Designing a minibinder against a Nitrososphaeria aminopeptidase

The target is an aminopeptidase from a Nitrososphaeria archaeon, possibly a single domain of it: MADQRVERLAKLCVKYCVEVKQYEKVLIEGGTLALPLAREIYKECLLEGAHPQIMVNPDIMYMFFKYAGEHQLRFVSPFAKFLVENIGVHISIFCDSNPKTSVKC

The starting design is a 64-residue minibinder: MSDKIIELLNKFLKGYIYIYAKKDGKPEVIIPNLDEEIDEDDSEEIKEKKKKIKELLKEILKEN

A model of the two together, with the target as the first chain:
Amino acid sequence: MADQRVERLAKLCVKYCVEVKQYEKVLIEGGTLALPLAREIYKECLLEGAHPQIMVNPDIMYMFFKYAGEHQLRFVSPFAKFLVENIGVHISIFCDSNPKTSVKC
Amino acid sequence: MSDKIIELLNKFLKGYIYIYAKKDGKPEVIIPNLDEEIDEDDSEEIKEKKKKIKELLKEILKEN
Repeated sequence: MADQRVERLAKLCVKYCVEVKQYEKVLIEGGTLALPLAREIYKECLLEGAHPQIMVNPDIMYMFFKYAGEHQLRFVSPFAKFLVENIGVHISIFCDSNPKTSVKC
Repeated sequence: MSDKIIELLNKFLKGYIYIYAKKDGKPEVIIPNLDEEIDEDDSEEIKEKKKKIKELLKEILKEN
């Protein structure tokens, strides 16, 4: 496989760092740049017998803070609340933006 | 696209990509990269786990 290091990192994350167990509900969250790693984490979670799901968030928070009014800033999404209350494991992958890398969506 | 994943993994190891996890409402489990110094205020258990994670990351980098 061309991305054996990505696969091994996903195994380290799932098996050693987080220790995902059978039947656990796992949310895997990240931006579009994180997708290849997120897919390998998803695979490793399936191999452990867990219930993984990937949620992709575009890099759009700057627009929210630029245009949102006060009632939107105070709003707590019922969808976010439902997720937090119903998942047992949350794995988040953050990619630091760097203008020189050209790794942006 | 997959070719750029290896570049991004190298950046993870240098602190441009961070992986954080939370399990069962417990405090966030931080998965260190190679450039991250181990916090002297961490418990001995956490320090040892982070050292072992860094060793495993080095092994991943050495293989093709």

The binder lays a strand alongside target residues His90 to Phe94, pairing backbone to backbone. Its two helices meet a helical stretch of the target from Arg5 to Cys17, where hydrophobic side chains lie beside charged ones. Every structure and outcome here is computed, and none comes from an experiment.

1. What happens when K4V, I19H and K52L are made together? The design ranks lower, and the baseline stays. Binder Ile19, in the strand, rests against target Leu37 beforehand, and Lys52 against target Tyr16. The variant cannot be placed reliably, so its contacts are unknown. Polar histidine may suit a hydrophobic position poorly, but that is only an inference.

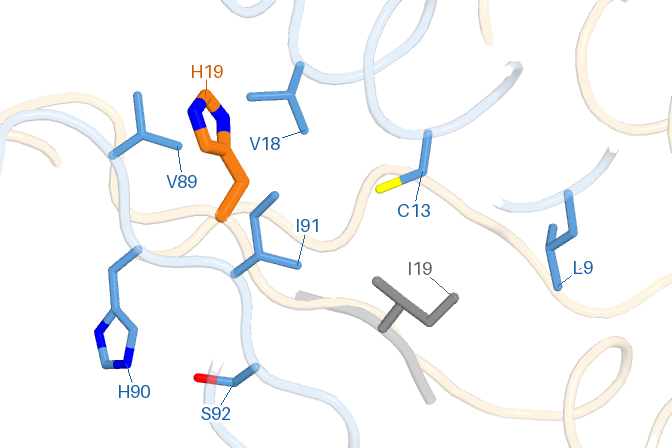
I19H, laid onto the earlier pose near target Leu9, Cys13, Val18 and Ile91, with the old side chain gray, the new one orange and target residues blue. Only one of the repeated predictions is pictured each time, with dashes for its possible hydrogen bonds; the text goes by what most predictions agree on, which may be fewer bonds.

2. How do I6D, Y20E and D24I fare? The ranking is essentially unchanged, and none is kept. Binder Asp6 gains a salt bridge to target Arg5, and Ile24 removes a negative charge near target Glu24. Glu20, like the tyrosine it replaces, bonds to the backbone of target Ser92 and touches Phe94. The charge changes look helpful, yet the set brings no net gain.

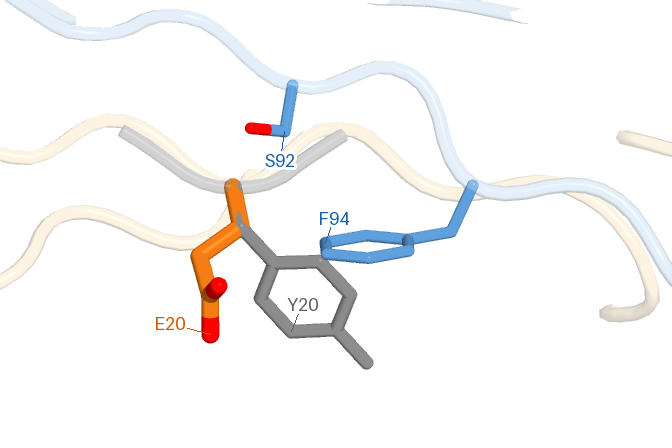
Y20E beside target Ser92 and Phe94.

3. What about F12M in the first helix with Y16E in the following loop? The design ranks far higher and becomes the baseline. Binder Met12 still meets target Leu9, and Glu16 keeps the backbone hydrogen bond to target Asp96. Binder Glu7 and Lys11 now reach target Leu33, while Ile19 shifts from target Leu37 to Ile93. Flexible methionine may let the helix settle differently, though neither substitution is tested alone.

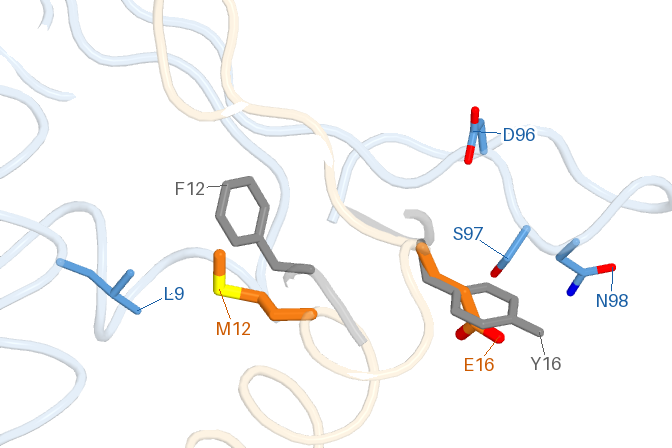
Y16E and F12M with target Leu9, Asp96, Ser97 and Asn98.

4. Where do I5T, D24K and I31T take the design? The modelled interface improves, and all three are carried forward. Binder Lys24 removes the like-charge pairing with target Glu24 and hydrogen-bonds to the backbone of target Glu85. Both threonines make less contact than the isoleucines, while binder Leu8 gains target Val6, Pro36 and Leu37. Charge relief and closer seating of the helix could both contribute.

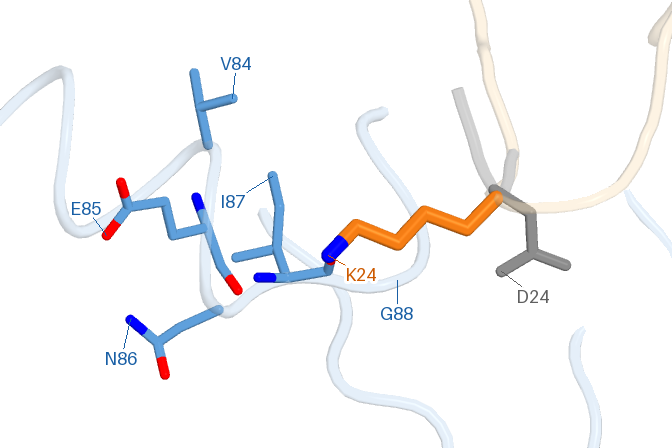
D24K beside the target segment from Val84 to Gly88.

5. What follows from K4L and I19A? The design is far inferior by the score and is dropped. Binder residue 4 trades target Leu33 for Pro36. In the strand, Ile19 reaches target Leu9 and Leu37, whereas Ala19 only grazes Ser92 and Ile93. An emptied hydrophobic space is a plausible cause, although K4L may share the blame.

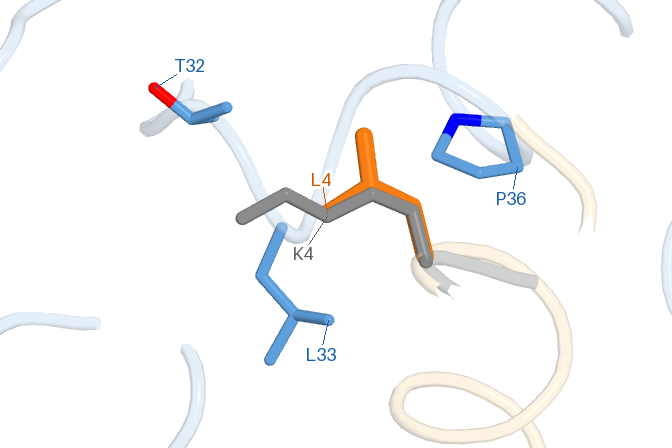
K4L near target Thr32, Leu33 and Pro36.

6. And K4E, Y20K and K24I? They are predicted to destabilize the complex, so the baseline holds. Binder Glu4 largely withdraws from target Leu33, and Ile24, lacking lysine's amino group, loses the bond to the backbone of target Glu85. Lys20 preserves the tyrosine's contacts. Either loss might matter.

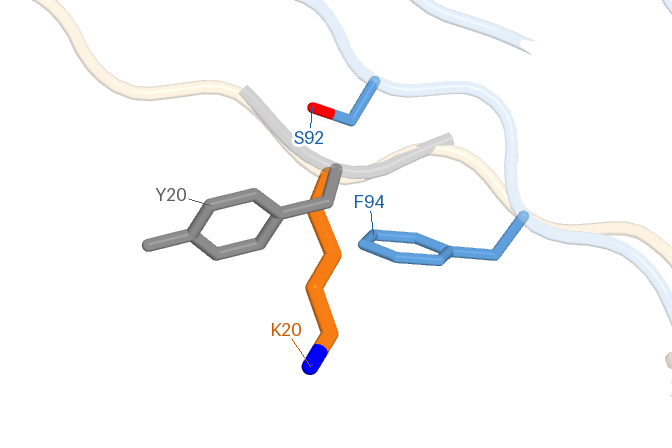
Y20K beside target Ser92 and Phe94.

7. How does the design respond to I6E, Y20E, A21L and E63Q? It ranks higher, and all four enter the baseline. Binder Ala21 touches only target Ile91, but Leu21 also reaches Cys13, Cys17 and Val18, apparently filling a hydrophobic hollow. Glu6 forms a salt bridge with target Arg5, despite lying near Asp3. Gln63 newly touches target Arg5 and hydrogen-bonds to Arg8, while Glu20 keeps the old contacts. The credit cannot be divided.

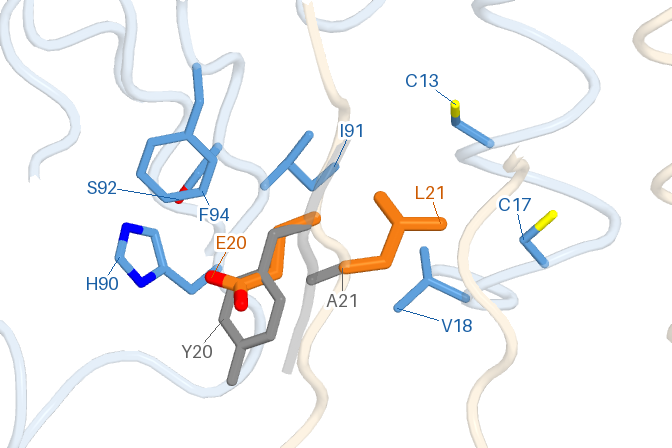
A21L and Y20E with target Cys13, Cys17, Val18, Ile91, Ser92 and Phe94.

8. What does K23D do at the end of the strand? The modelled interface deteriorates sharply, and the substitution is discarded. Binder Lys23 hydrogen-bonds to the backbone of target Val18 and Glu19, lies against Val18 and Val89, and forms a salt bridge with Glu24. Aspartate loses all of this and puts a negative charge beside target Glu24. The position evidently calls for a long, positive side chain.

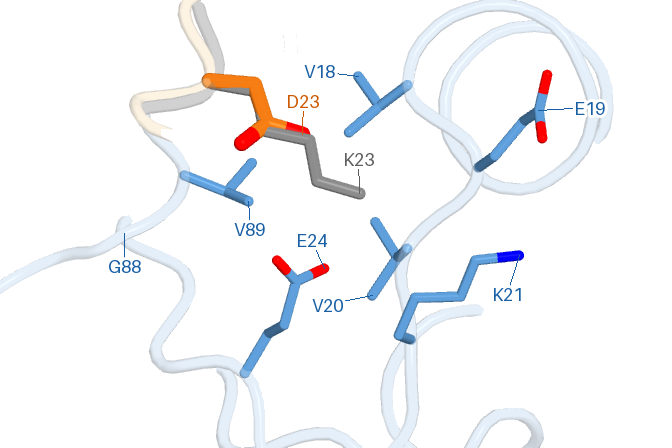
K23D near target Val18, Glu19, Glu24 and Val89.

9. What if T31I restores the original loop residue? The design ranks lower, so threonine stays. Binder Ile31 reaches target Cys17, where Thr31 has no lasting contact. However, binder Lys23 and Val29 both lose target Val18. The extra bulk may displace its neighbours, so an added contact need not be a gain.

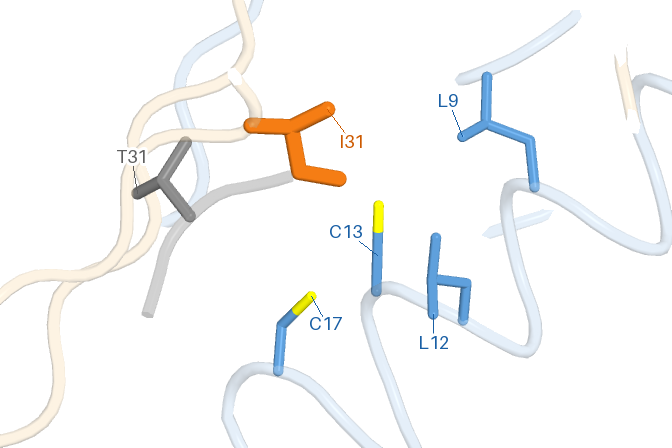
T31I near target Leu9, Leu12, Cys13 and Cys17.

10. How do V29Y and Q63D compare with the baseline? They rank far lower and are rejected. Binder Tyr29 touches target Val18 as valine does. At the chain's end, Asp63 loses glutamine's hydrogen bond to target Arg8 and only brushes Arg5. Aspartate may be too short despite its complementary charge, or tyrosine too bulky for the loop.

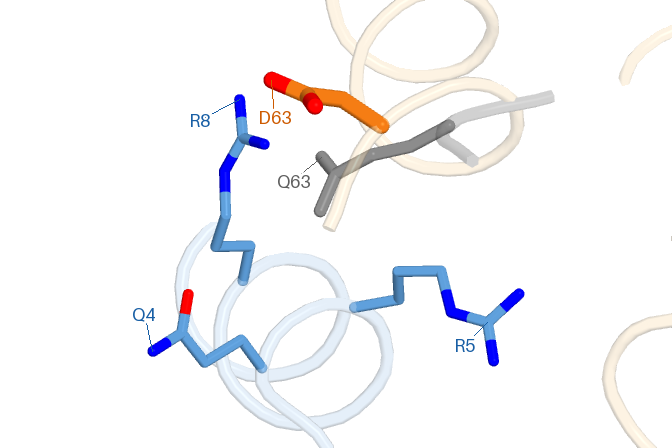
Q63D near target Gln4, Arg5 and Arg8.

11. What comes of E59S in the second helix? The design is superior by the score and becomes the baseline. Binder residue 59 exchanges a salt bridge with target Arg8 for a hydrogen bond to it. The contacts do not explain the gain, though an exposed salt bridge often earns little once the cost of shedding water is paid.

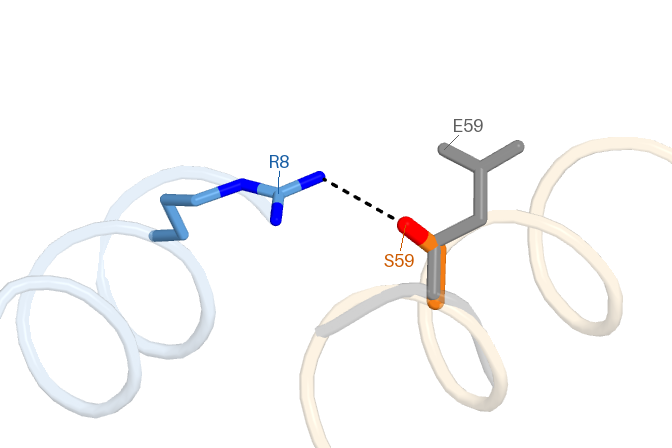
E59S beside target Arg8.

12. What is the effect of L21S, K23R, P32V and K52Y? The design ranks about level, and the baseline is retained. Binder Arg23 preserves lysine's backbone bonds and its salt bridge to target Glu24, consistent with a need for length and positive charge. Ser21 gives up target Cys13 and Cys17 but touches Val18 and Ile91. Val32 moves from target Cys17 to Leu12, and Tyr52 stays against target Tyr16. Leu21 therefore seems dispensable, at least in this combination.

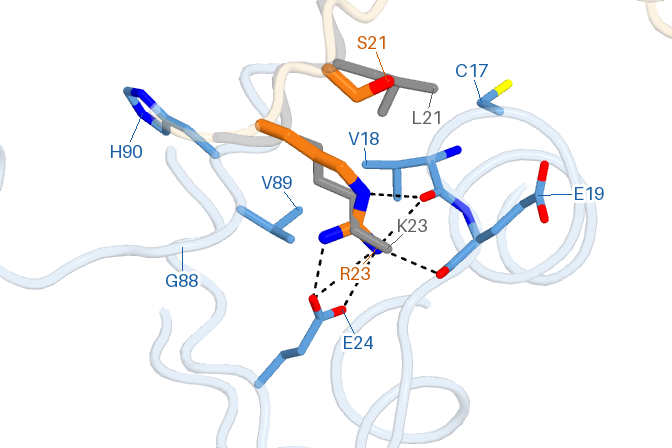
K23R and L21S near target Cys17, Val18, Glu19, Glu24 and Val89.

13. What if T5I and E20Y bring back two starting residues? The modelled interface deteriorates, and neither is kept. Binder Ile5 adds target Val6 and Pro36 to threonine's contact with Asp3, while Tyr20 has the same partners as glutamate. The contacts offer no clear reason for the decline.

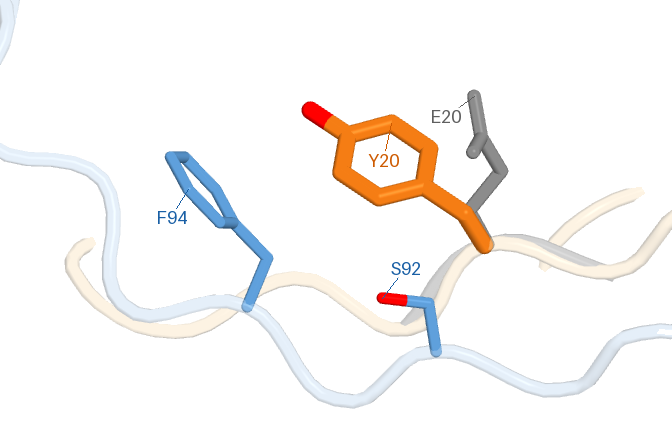
E20Y beside target Ser92 and Phe94.

14. Does K62A, late in the second helix, make a difference? The ranking hardly moves, and lysine stays. Neither side chain engages the target consistently, which probably explains the indifference.

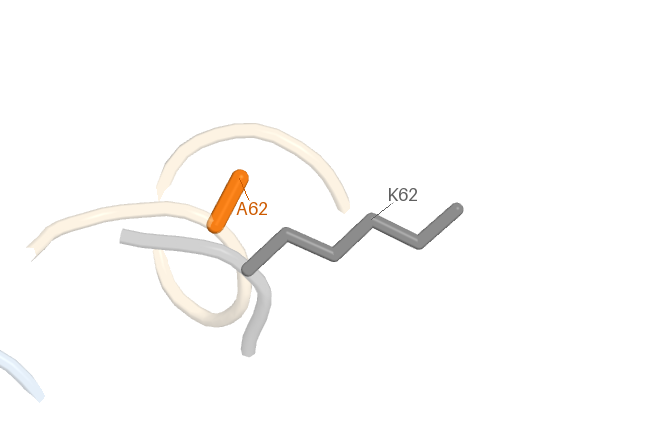
K62A, with no target residue close enough to be drawn.

15. What about I60K in the same helix? It is predicted to destabilize the complex greatly and is set aside. Binder Ile60 nestles among target Arg5, Arg8, Leu9 and Leu12. Lysine keeps only Arg8, adding a backbone hydrogen bond there. It likely forfeits a hydrophobic anchor while bringing positive charge toward two arginines.

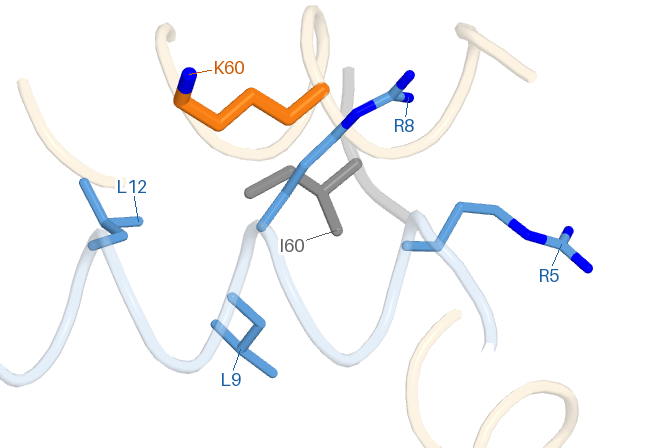
I60K among target Arg5, Arg8, Leu9 and Leu12.

16. How does E28G, in a loop, fare? It is inferior by the score, leaving the baseline in place. Binder residue 28 has no persistent target partner in either form. Elsewhere, binder Lys26 gains a salt bridge to target Glu19, and Lys49 loses its bond to the backbone of target Tyr16. Glycine may loosen the loop, an indirect effect the contacts cannot confirm.

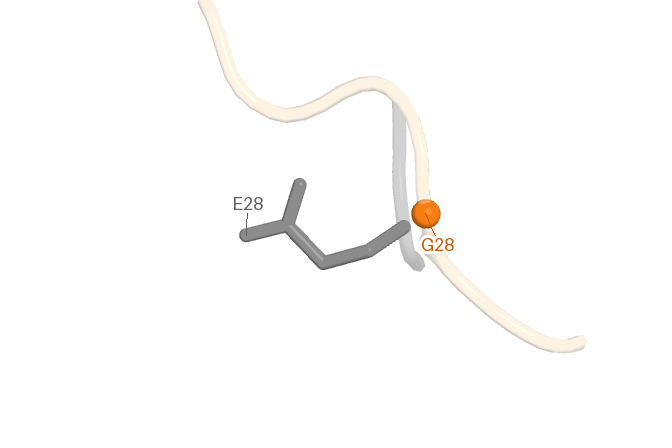
E28G, with no target residue near enough to be shown.

17. What results from I17G, K24R and I60F? The design ranks far lower and is not adopted. Binder Ile17 contacts target Leu33, Cys95 and Cys105, whereas glycine only skims Phe94 and Cys95, and binder Glu16 loses its backbone bond to target Asp96. Phe60 keeps target Arg8 and Leu12 but loses Arg5 and Leu9. Arg24 bonds to the backbone of target Val84 and Ile87 instead of Glu85. A frayed strand and a poorer fit at position 60 are both plausible causes.

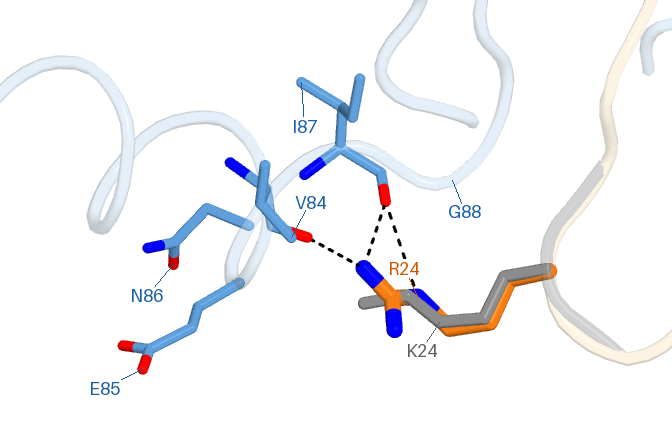
K24R beside the target segment from Val84 to Gly88.

18. What do L9Q and P32Q bring? The modelled interface deteriorates badly, and both are rejected. Binder Gln9 trades leucine's contacts with target Arg5 and Val6 for a hydrogen bond to Asp3, and binder Glu6 loses its salt bridge to Arg5. Gln32 gives up proline's contact with target Cys17. One polar bond seems poor compensation for the lost packing.

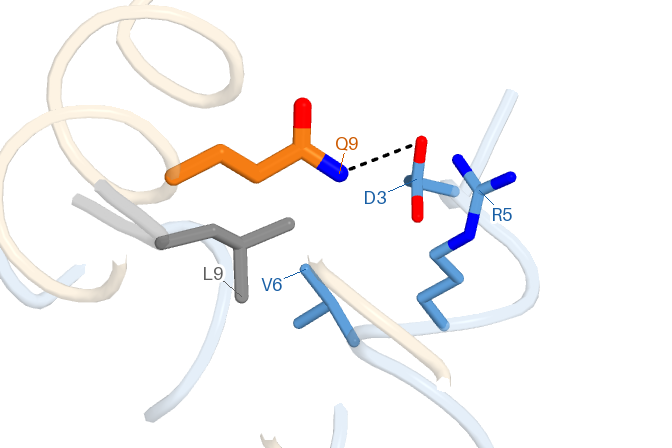
L9Q near target Asp3, Arg5 and Val6.

The best design is the baseline from round 11, carrying I5T, I6E, F12M, Y16E, Y20E, A21L, D24K, I31T, E59S and E63Q. It ranks far above the start, and its interface is predicted with confidence: MSDKTEELLNKMLKGEIYIELKKKGKPEVITPNLDEEIDEDDSEEIKEKKKKIKELLKSILKQN

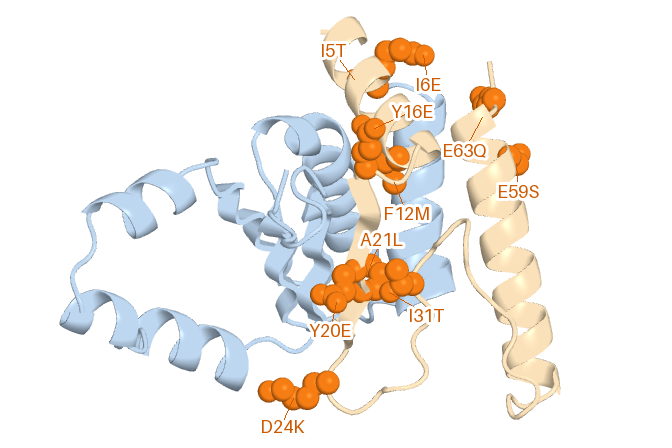
The final complex, with the target pale blue, the binder pale orange and side chains that differ from the start as orange spheres.

The predictions favor a binder strand paired with the target's backbone from Gly88 to Asp96. The best single-substitution evidence supports a long, positive side chain at binder position 23, facing target Glu24, and isoleucine at 60, against target Leu9 and Leu12. It also favors threonine over isoleucine at 31 and serine over glutamate at 59.

Combined substitutions suggest, less firmly, aliphatic side chains at binder positions 9, 17 and 19, methionine at 12 with glutamate at 16, lysine at 24 and glutamine at 63. The predictions argue against an acid at 23, lysine at 60, glycine at 28, and shrinking the strand's isoleucines or making them polar.